# Fitting a minibinder to Nus factor SuhB

An arginine stands out from a helix of Nus factor SuhB, one turn from a second arginine and beside a hydrophobic patch and an exposed strand. This is the site addressed by a 79-residue minibinder. Nothing here has been made or assayed: structures and binding effects alike are predictions.

Target: MHPMLNIAVRAARKAGNLIAKHYETPDTVETSQKGSNDFVTNVDKAAEAIIIETIRKSYPQHTIITEESGEHAGEEQDVQWVIDPLDGTTNFVKRLPHFSVSIAVRIKGRTEVAVGLRSDA

Starting binder: QRYKVYFEGDGKLNIVDYRSGTGLEVSFSIDPENIERYIEDFEEVAKETDDPEEKELFEFIAKAMRRKLKKLKKAEELQ

Predicted starting complex, target first:
């Protein structure tokens, strides 16, 4: 049995550590504008990659849905990981101290596990 | 003490990391059978991981879940 909760916590923690490190070194952040008030950074992309890598090591068969890169289909359609690797990108770009990461696991459309990481602990 | 791990009245598990200044809010089914499975899992990963920060965190999570399990079983006895 492969409980998904420990992987969700691990992924959120790894993503949060990466985001916090870049917040301390804002010169390393590269920002692109996708639309009016819609921004993405290399930090968003790197955090997303860490979360995907962490999940795929244990559950390569699950589907992963992310804000930036969309759907990463797996063979098992009933289990979906829904990822937002840096909620509050505008705050991060403006160096405000508030960011968050969201990871949810849905089984047949029902959310069974959710993990939210926040910078204000 | 780096971590504070506890359940709030709404049944969500909260993790405060005093070193990084971050917190996690974790939601899952809190029925006793489900919590027993998670305790075993977090304890197993804590034994196997070579990341000492992860080991400490997962040990604290398992401890908080054991406290919650005791409260849930006591509540069932009263119903």
């Amino acid at each position: 049995m492969h409980p998904m909760l420990n992987i969700a916590v691990r992924a959120a923690r790894k993503a949060g550590n990466l985001i916090a490190k870049h917040y301390e070194t804002p010169d390393t952040v590269e920002t692109s504008q996708k639309g009016s008030n819609d921004f993405v950074t290399n930090v968003d992309k790197a955090a997303e990659a860490i979360i995907i890598e962490t999940i795929r090591k244990s559950y390569p068969q699950h589907t992963i849905i992310t804000e930036e890169s969309g759907e990463h289909a797996g063979e098992e359609q009933d289990v979906q990981w829904v990822i937002d690797p840096l909620d509050g990108t505008t705050n991060f770009v403006k160096r405000l101290p508030h960011f968050s990461v969201s990871i949810a696991v849905r089984i047949k459309g029902r959310t069974e596990v959710a993990v939210g990481l926040r910078s204000d602990a | 003490q780096r971590y504070k791990v506890y359940f709030e009245g709404d049944g969500k598990l909260n993790i405060v990391d005093y070193r990084s200044g971050t917190g996690l809010e974790v939601s899952f089914s809190i029925d006793p059978e489900n919590i027993e499975r998670y305790i075993e899992d977090f304890e197993e990963v804590a034994k196997e991981t070579d990341d000492p920060e992860e080991k400490e965190l997962f040990e604290f999570i398992a401890k908080a879940m054991r406290r919650k399990l005791k409260k849930l079983k006591k509540a069932e006895e009263l119903q």

Each round is compared with the reference, the best design so far. Residues belong to the binder unless marked as the target's.

## Round 1: arginine in place of Thr22, tyrosine in place of Glu54

Loop residue Thr22 grazes target Arg118, Ser119 and Ala121; Glu54, in helix 2, forms a salt bridge with target Arg10. Arg22 with Tyr54 — predicted call: far worse. No reliable pose emerges, so blaming the removed charge pair is only an inference.

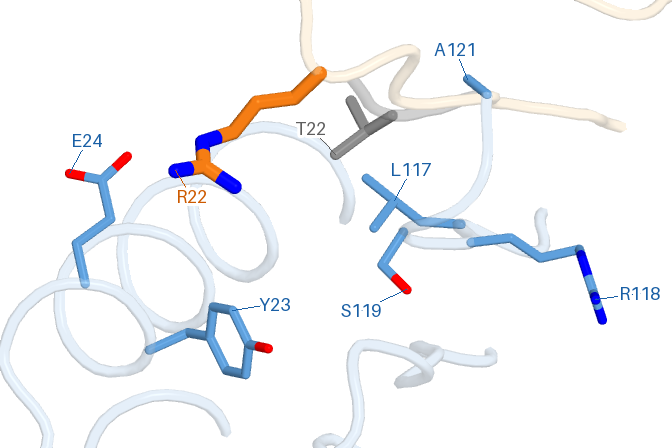
Arginine (orange) in place of Thr22 (gray), laid onto the earlier pose near target Arg118, Ser119 and Ala121 (blue). These views use one predicted model apiece and draw its polar contacts as dashes; the description keeps to bonds found in a majority of the models.

## Round 2: lysine in place of Leu24, serine in place of Glu25

In strand 3, Leu24 rests against target Val115 and Leu117, and Glu25 pairs its backbone with target Gly116. The variant's predicted affinity increases, and it becomes the reference.

Lys24 hydrogen-bonds to target Asn17, while the backbones of Ser25 and Ser29 pair with target Arg118 and Ala114. The strand pairing has slid by two residues, perhaps into a better fit, though neither mutation can be credited alone.

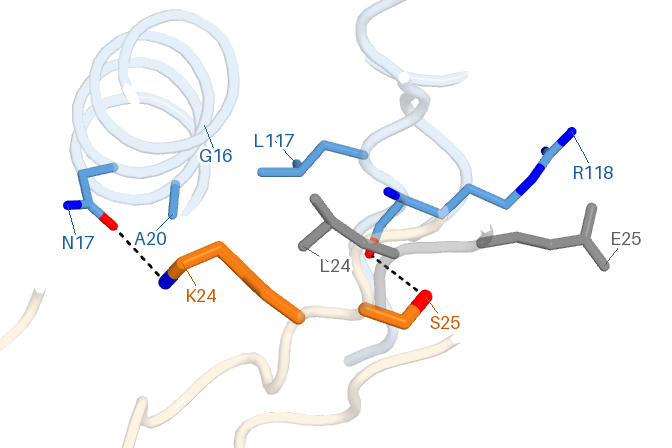
Lysine and serine in place of Leu24 and Glu25, with the old binder laid onto the new pose, near target Asn17 and Arg118.

## Round 3: histidine in place of Phe28, proline in place of Glu54

Phe28, in strand 3, covers target Leu5, Val9 and Val115; Glu54 pairs with target Arg10. Swap in both and the design ends up a far weaker predicted binder. Its pose is uncertain. Histidine may be too polar for the patch, and proline removes a charge and probably strains helix 2.

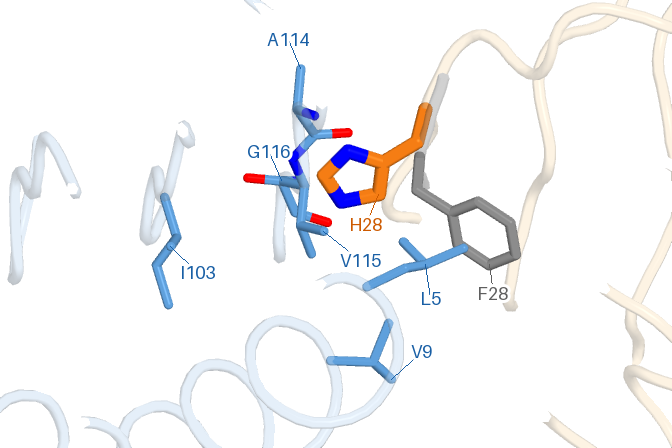
Histidine in place of Phe28, laid onto the earlier pose near target Leu5, Val9 and Val115.

## Round 4: leucine in place of Tyr3, phenylalanine in place of Tyr38

Tyr3, in strand 1, brushes target Arg13; Tyr38, in helix 1, leans on target Leu5. Against the target, the modelled variant performs far worse than the reference. Leu3 makes no lasting contact, Phe38 meets target His2 and Leu5, and Glu48 loses its hydrogen bond to target His2. These shifts hardly explain so large a drop.

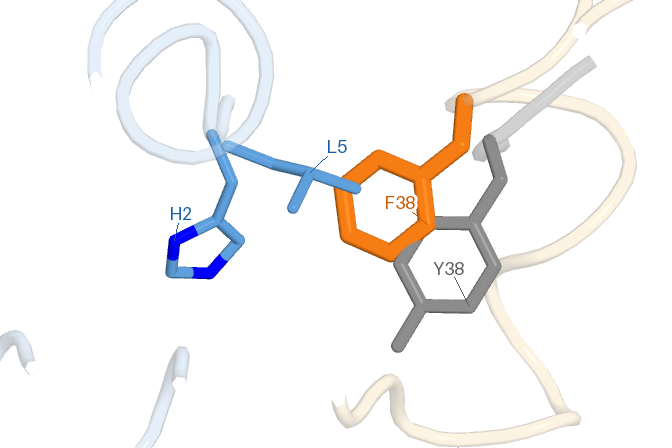
Phenylalanine in place of Tyr38, near target His2 and Leu5.

## Round 5: arginine in place of both Tyr3 and Lys24

Tyr3 just reaches target Arg13, and Lys24 hydrogen-bonds to target Asn17. In this variant, the binder's computed hold is far weaker. Arg24 keeps the bond, and Arg3 finds no steady partner. Both replacements of Tyr3 accompany large losses, so its ring may support the binder's own fold.

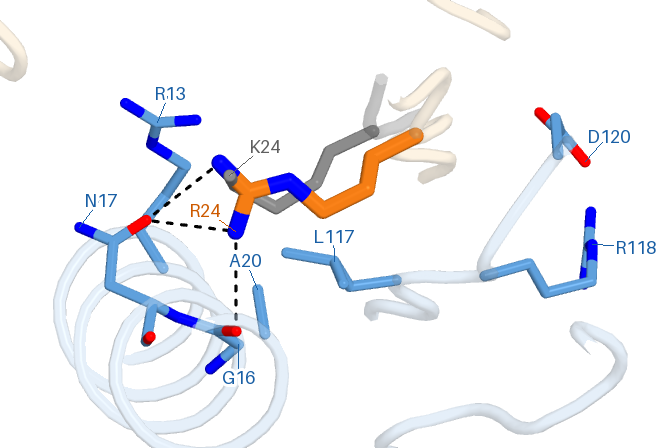
Arginine in place of Lys24, near target Asn17 and Leu117.

## Round 6: lysine in place of Gly21, serine in place of Asp41

Loop residue Gly21 has no steady contact; Asp41, in helix 1, sits against target Pro3. Lys21 with Ser41 — predicted call: far worse. Ser41 adds a hydrogen bond to target Asn6 and Lys21 skims target Glu24 and Ser119, but the bonds to target Asn17 and Ala114 gained in round 2 disappear. The loop may need glycine's flexibility.

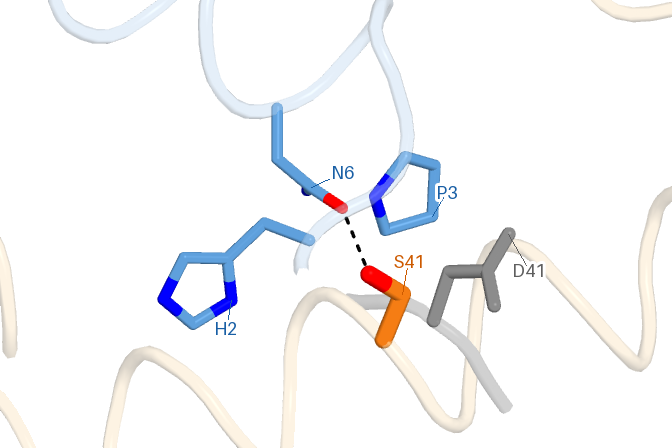
Serine in place of Asp41, near target Pro3 and Asn6.

## Round 7: tryptophan in place of Val26, phenylalanine in place of Met65

Val26, in strand 3, touches target Leu117; Met65, in helix 2, has no regular target partner. The variant's predicted affinity increases, making it the new reference.

Trp26 spans target Val9, Ala12, Arg13, Val115 and Leu117. Phe65 and Ile30 meet target Leu5 as Phe28 leaves it, and Lys24 loses its bond to target Asn17. The larger rings probably bury more hydrophobic surface, with the indole bridging the target's helix and strand, but their contributions are not separated.

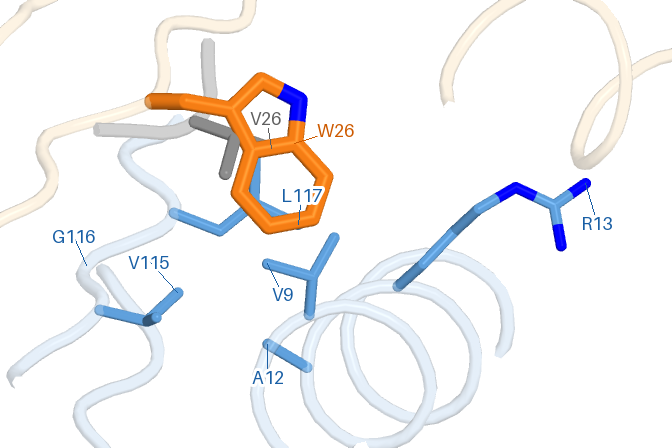
Tryptophan in place of Val26, near target Val9, Ala12, Arg13, Val115 and Leu117.

## Round 8: leucine in place of Phe28, isoleucine in place of Asp31

Phe28 now covers target Val9 and Val115, and loop residue Asp31 lies near the like charge of target Glu112. Swap in both and the design is predicted to bind much like the reference, which stays. Leu28 reaches the same valines, suggesting that an aliphatic side chain can serve. Ile31 rests on target Glu112, removing the repulsion without a net benefit.

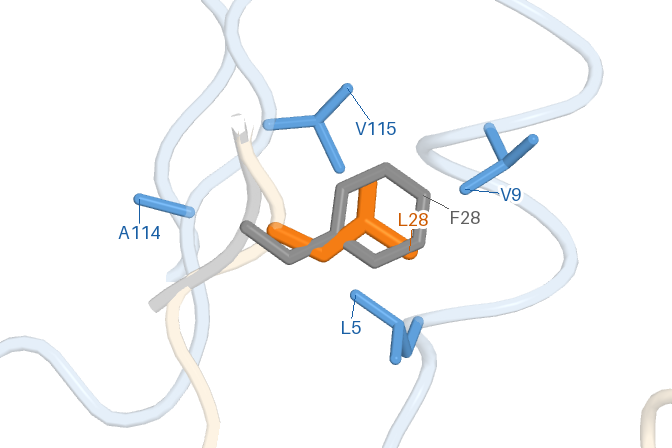
Leucine in place of Phe28, near target Val9 and Val115.

## Round 9: glutamate in place of Ser29, proline in place of Asp31

Ser29, in strand 3, pairs with target Ala114, and Asp31 neighbours target Glu112. The modelled variant performs far worse than the reference. Glu29 keeps the backbone bond and Pro31 touches target Glu112, but Ile30 leaves target Leu5 and Phe42 leaves target Val9. A stiffened loop, or a new charge on the strand, may disturb that packing.

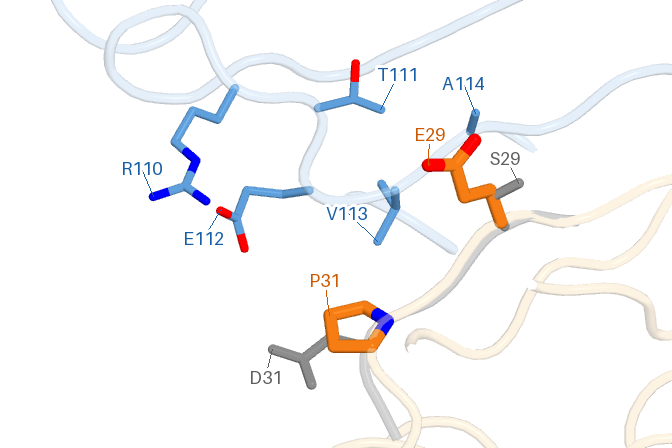
Glutamate and proline in place of Ser29 and Asp31, near target Glu112 and Ala114.

## Round 10: glycine in place of Thr22, glutamate in place of Ser29

Thr22 lightly touches target Glu24 and Ser119 through Ala121; Ser29 pairs with target Ala114. In this variant, the binder's expected hold is weaker. Gly22 stays marginal, and Glu29 keeps the pairing. The contacts offer little explanation, though extra negative charge near Asp31 and target Glu112 could be costly.

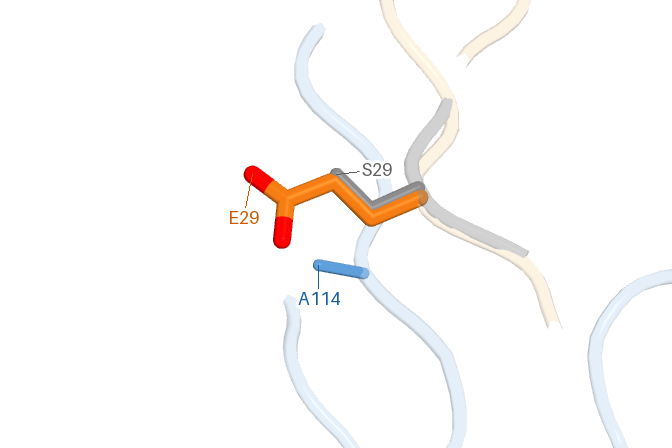
Glutamate in place of Ser29, beside target Ala114.

## Round 11: glycine in place of Thr22, proline in place of Asp31

Thr22 skims the end of the target chain, and Asp31 sits near target Glu112. Gly22 with Pro31 — predicted call: worse. Both new residues make only glancing contact. Glu53 gains a salt bridge with target Arg13, but Phe58 leaves target Arg10. As in round 9, proline may constrain the loop unfavourably.

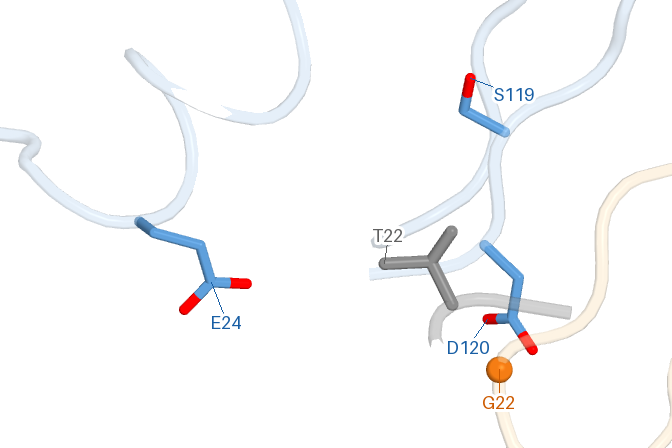
Glycine in place of Thr22, near target Glu24, Ser119 and Asp120.

## Round 12: glycine in place of Thr22, threonine in place of Ser27

Thr22 grazes the target's last residues; Ser27, in strand 3, pairs with target Gly116. Predicted affinity is about maintained, and the reference stands. Thr27 keeps the backbone bond, as suits a strand-favouring residue. Gly22 appears tolerated, which points to Glu29 and Pro31 as the likelier causes of the previous two losses.

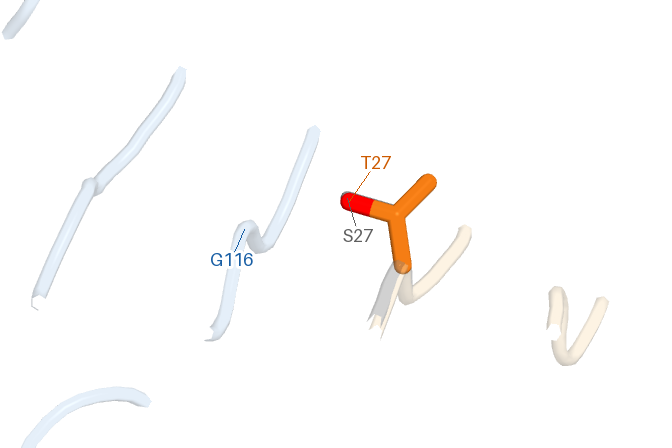
Threonine in place of Ser27, beside target Gly116.

## Round 13: lysine in place of Gly21, arginine in place of Glu33

Neither loop residue contacts the target consistently. Swap in both and the design ends up a weaker predicted binder. The new side chains also find no partner, while Tyr38 slips off target Val113. Any effect seems indirect, perhaps again through the loss of glycine.

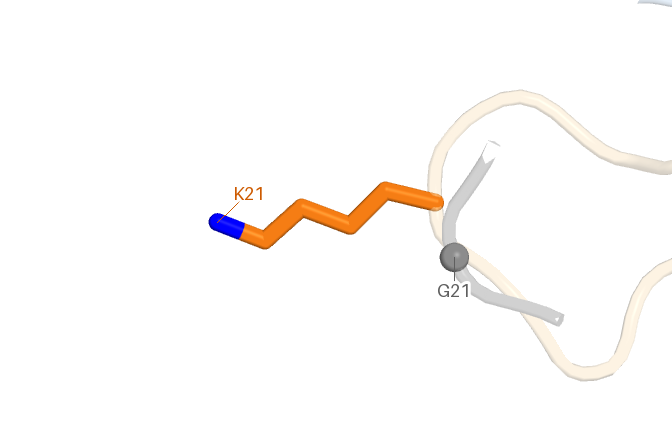
Lysine in place of Gly21, with no target residue close enough to draw.

## Round 14: glutamate in place of both Thr22 and Ser29

Thr22 brushes target Asp120 and its neighbours, and Ser29 pairs with target Ala114. Against the target, the modelled variant performs worse than the reference. Glu22 barely reaches the target, and Glu29 keeps its backbone bond. Each adds negative charge near an acidic part of the site, so repulsion is plausible.

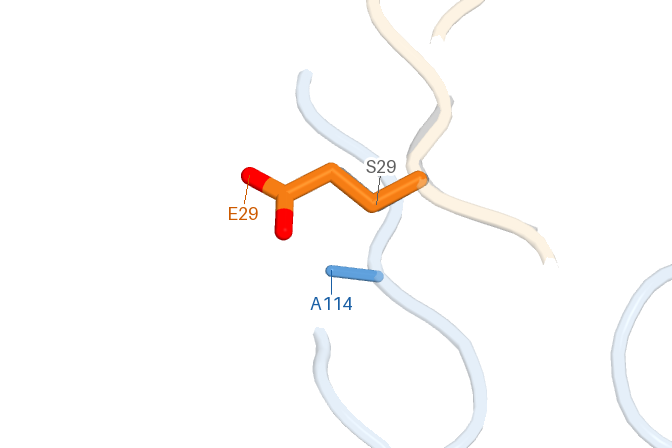
Glutamate in place of Ser29, next to target Ala114.

## Round 15: lysine in place of Asp41, glutamate in place of Asp51

Asp41 touches target Asn6, and loop residue Asp51 forms a salt bridge with target Arg13. The binder's computed hold is essentially unchanged, so the reference stays. Lys41 lies against target Pro3 and Asn6, and Glu51 preserves the bridge. Position 41 apparently needs no particular charge.

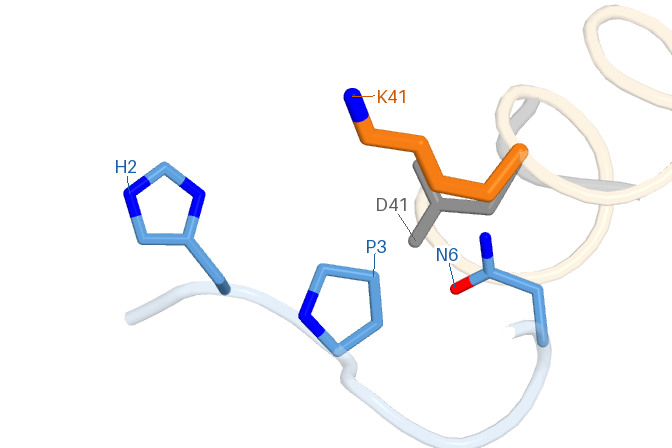
Lysine in place of Asp41, near target Pro3 and Asn6.

## Round 16: isoleucine in place of Trp26, aspartate in place of Glu53

Trp26 spans the target's helix and strand; Glu53, in helix 2, only grazes target Arg13. Ile26 with Asp53 — predicted call: worse. Asp53 keeps that light touch, but Ile26 reaches only target Leu117, as valine did. The loss probably reflects a side chain too small for the space.

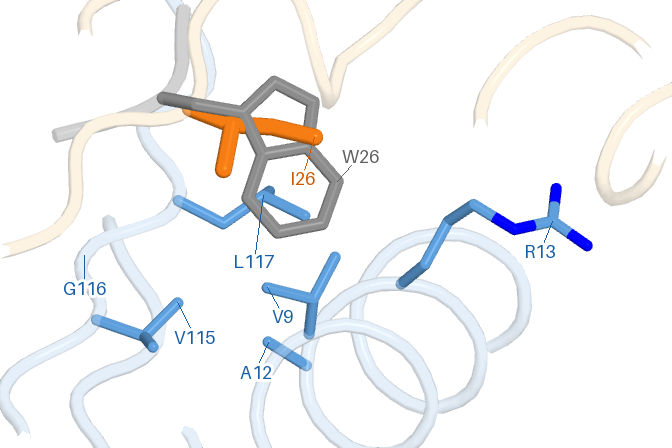
Isoleucine in place of Trp26, near target Val9, Ala12 and Leu117.

## Round 17: proline in place of Phe28, glutamate in place of Asp51

Phe28 covers target Val9 and Val115, and Asp51 pairs with target Arg13. Predicted affinity decreases sharply. Glu51 keeps the bridge, whereas Pro28 only skims the patch. Since Glu51 is tolerated in round 15, the likely cause is proline, which offers little bulk and fits a strand poorly.

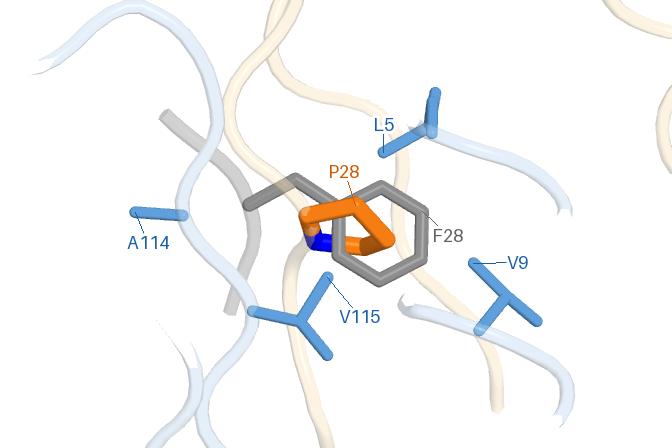
Proline in place of Phe28, near target Leu5, Val9 and Val115.

## Round 18: glutamate in place of Asp51, tryptophan in place of Phe58

Asp51 pairs with target Arg13; Phe58, in helix 2, lies against target Asn6, Val9 and Arg10. Swap in both and the design ends up a far weaker predicted binder. Glu51 again keeps its bridge. Trp58 trades target Asn6 for target Arg13, and Glu54's salt bridge moves from target Arg10 to that same arginine. The indole is probably too bulky here.

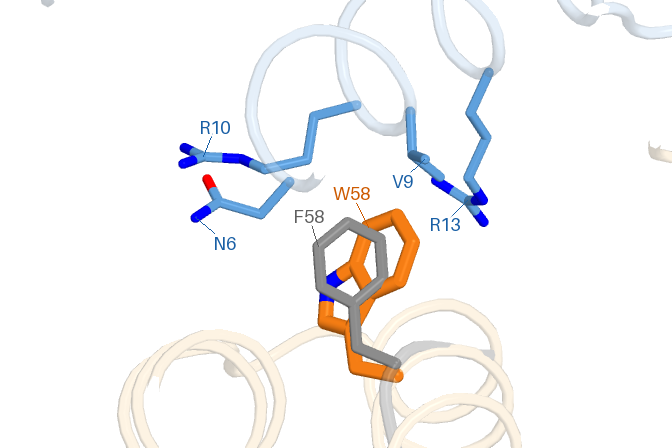
Tryptophan in place of Phe58, near target Asn6, Val9, Arg10 and Arg13.

## The resulting design

The best design comes from round 7 and is predicted to bind far better than the start, with a confidently modelled interface. It carries lysine in place of Leu24, serine in place of Glu25, tryptophan in place of Val26 and phenylalanine in place of Met65.

Final binder: QRYKVYFEGDGKLNIVDYRSGTGKSWSFSIDPENIERYIEDFEEVAKETDDPEEKELFEFIAKAFRRKLKKLKKAEELQ

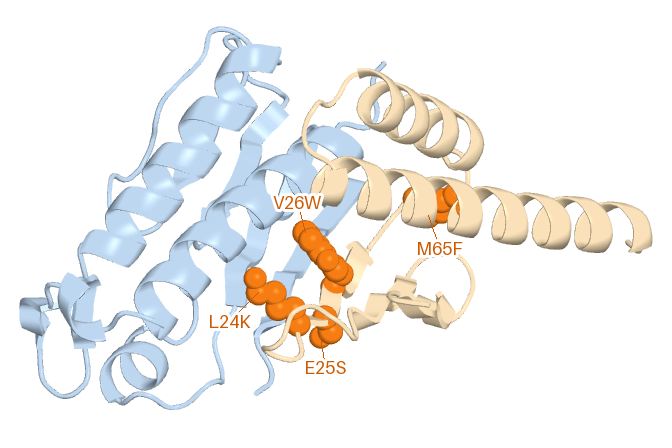
The final complex, with the target pale blue, the binder pale orange and the side chains changed from the start as orange spheres.

## What SuhB wants from a binder

The predictions favour a binder strand that pairs with the target's, with the backbones of Gly23, Ser25, Ser27 and Ser29 meeting target Asp120, Arg118, Gly116 and Ala114. From that strand, a large aromatic at 26 reaches across to the target's helix, and phenylalanine or leucine at 28 covers target Val9 and Val115. Ile30, Tyr38, Phe42 and Phe65 surround target Leu5. Phenylalanine suits position 58, and acidic residues at 51 and 54 pair with target Arg13 and Arg10.

Because the mutations come in pairs, the cautions are inferences. The predictions disfavour proline at 28, 31 or 54, histidine at 28, glutamate at 29, a smaller side chain at 26 and a larger one at 58. They also favour keeping Tyr3 and Gly21, although neither contributes much direct contact.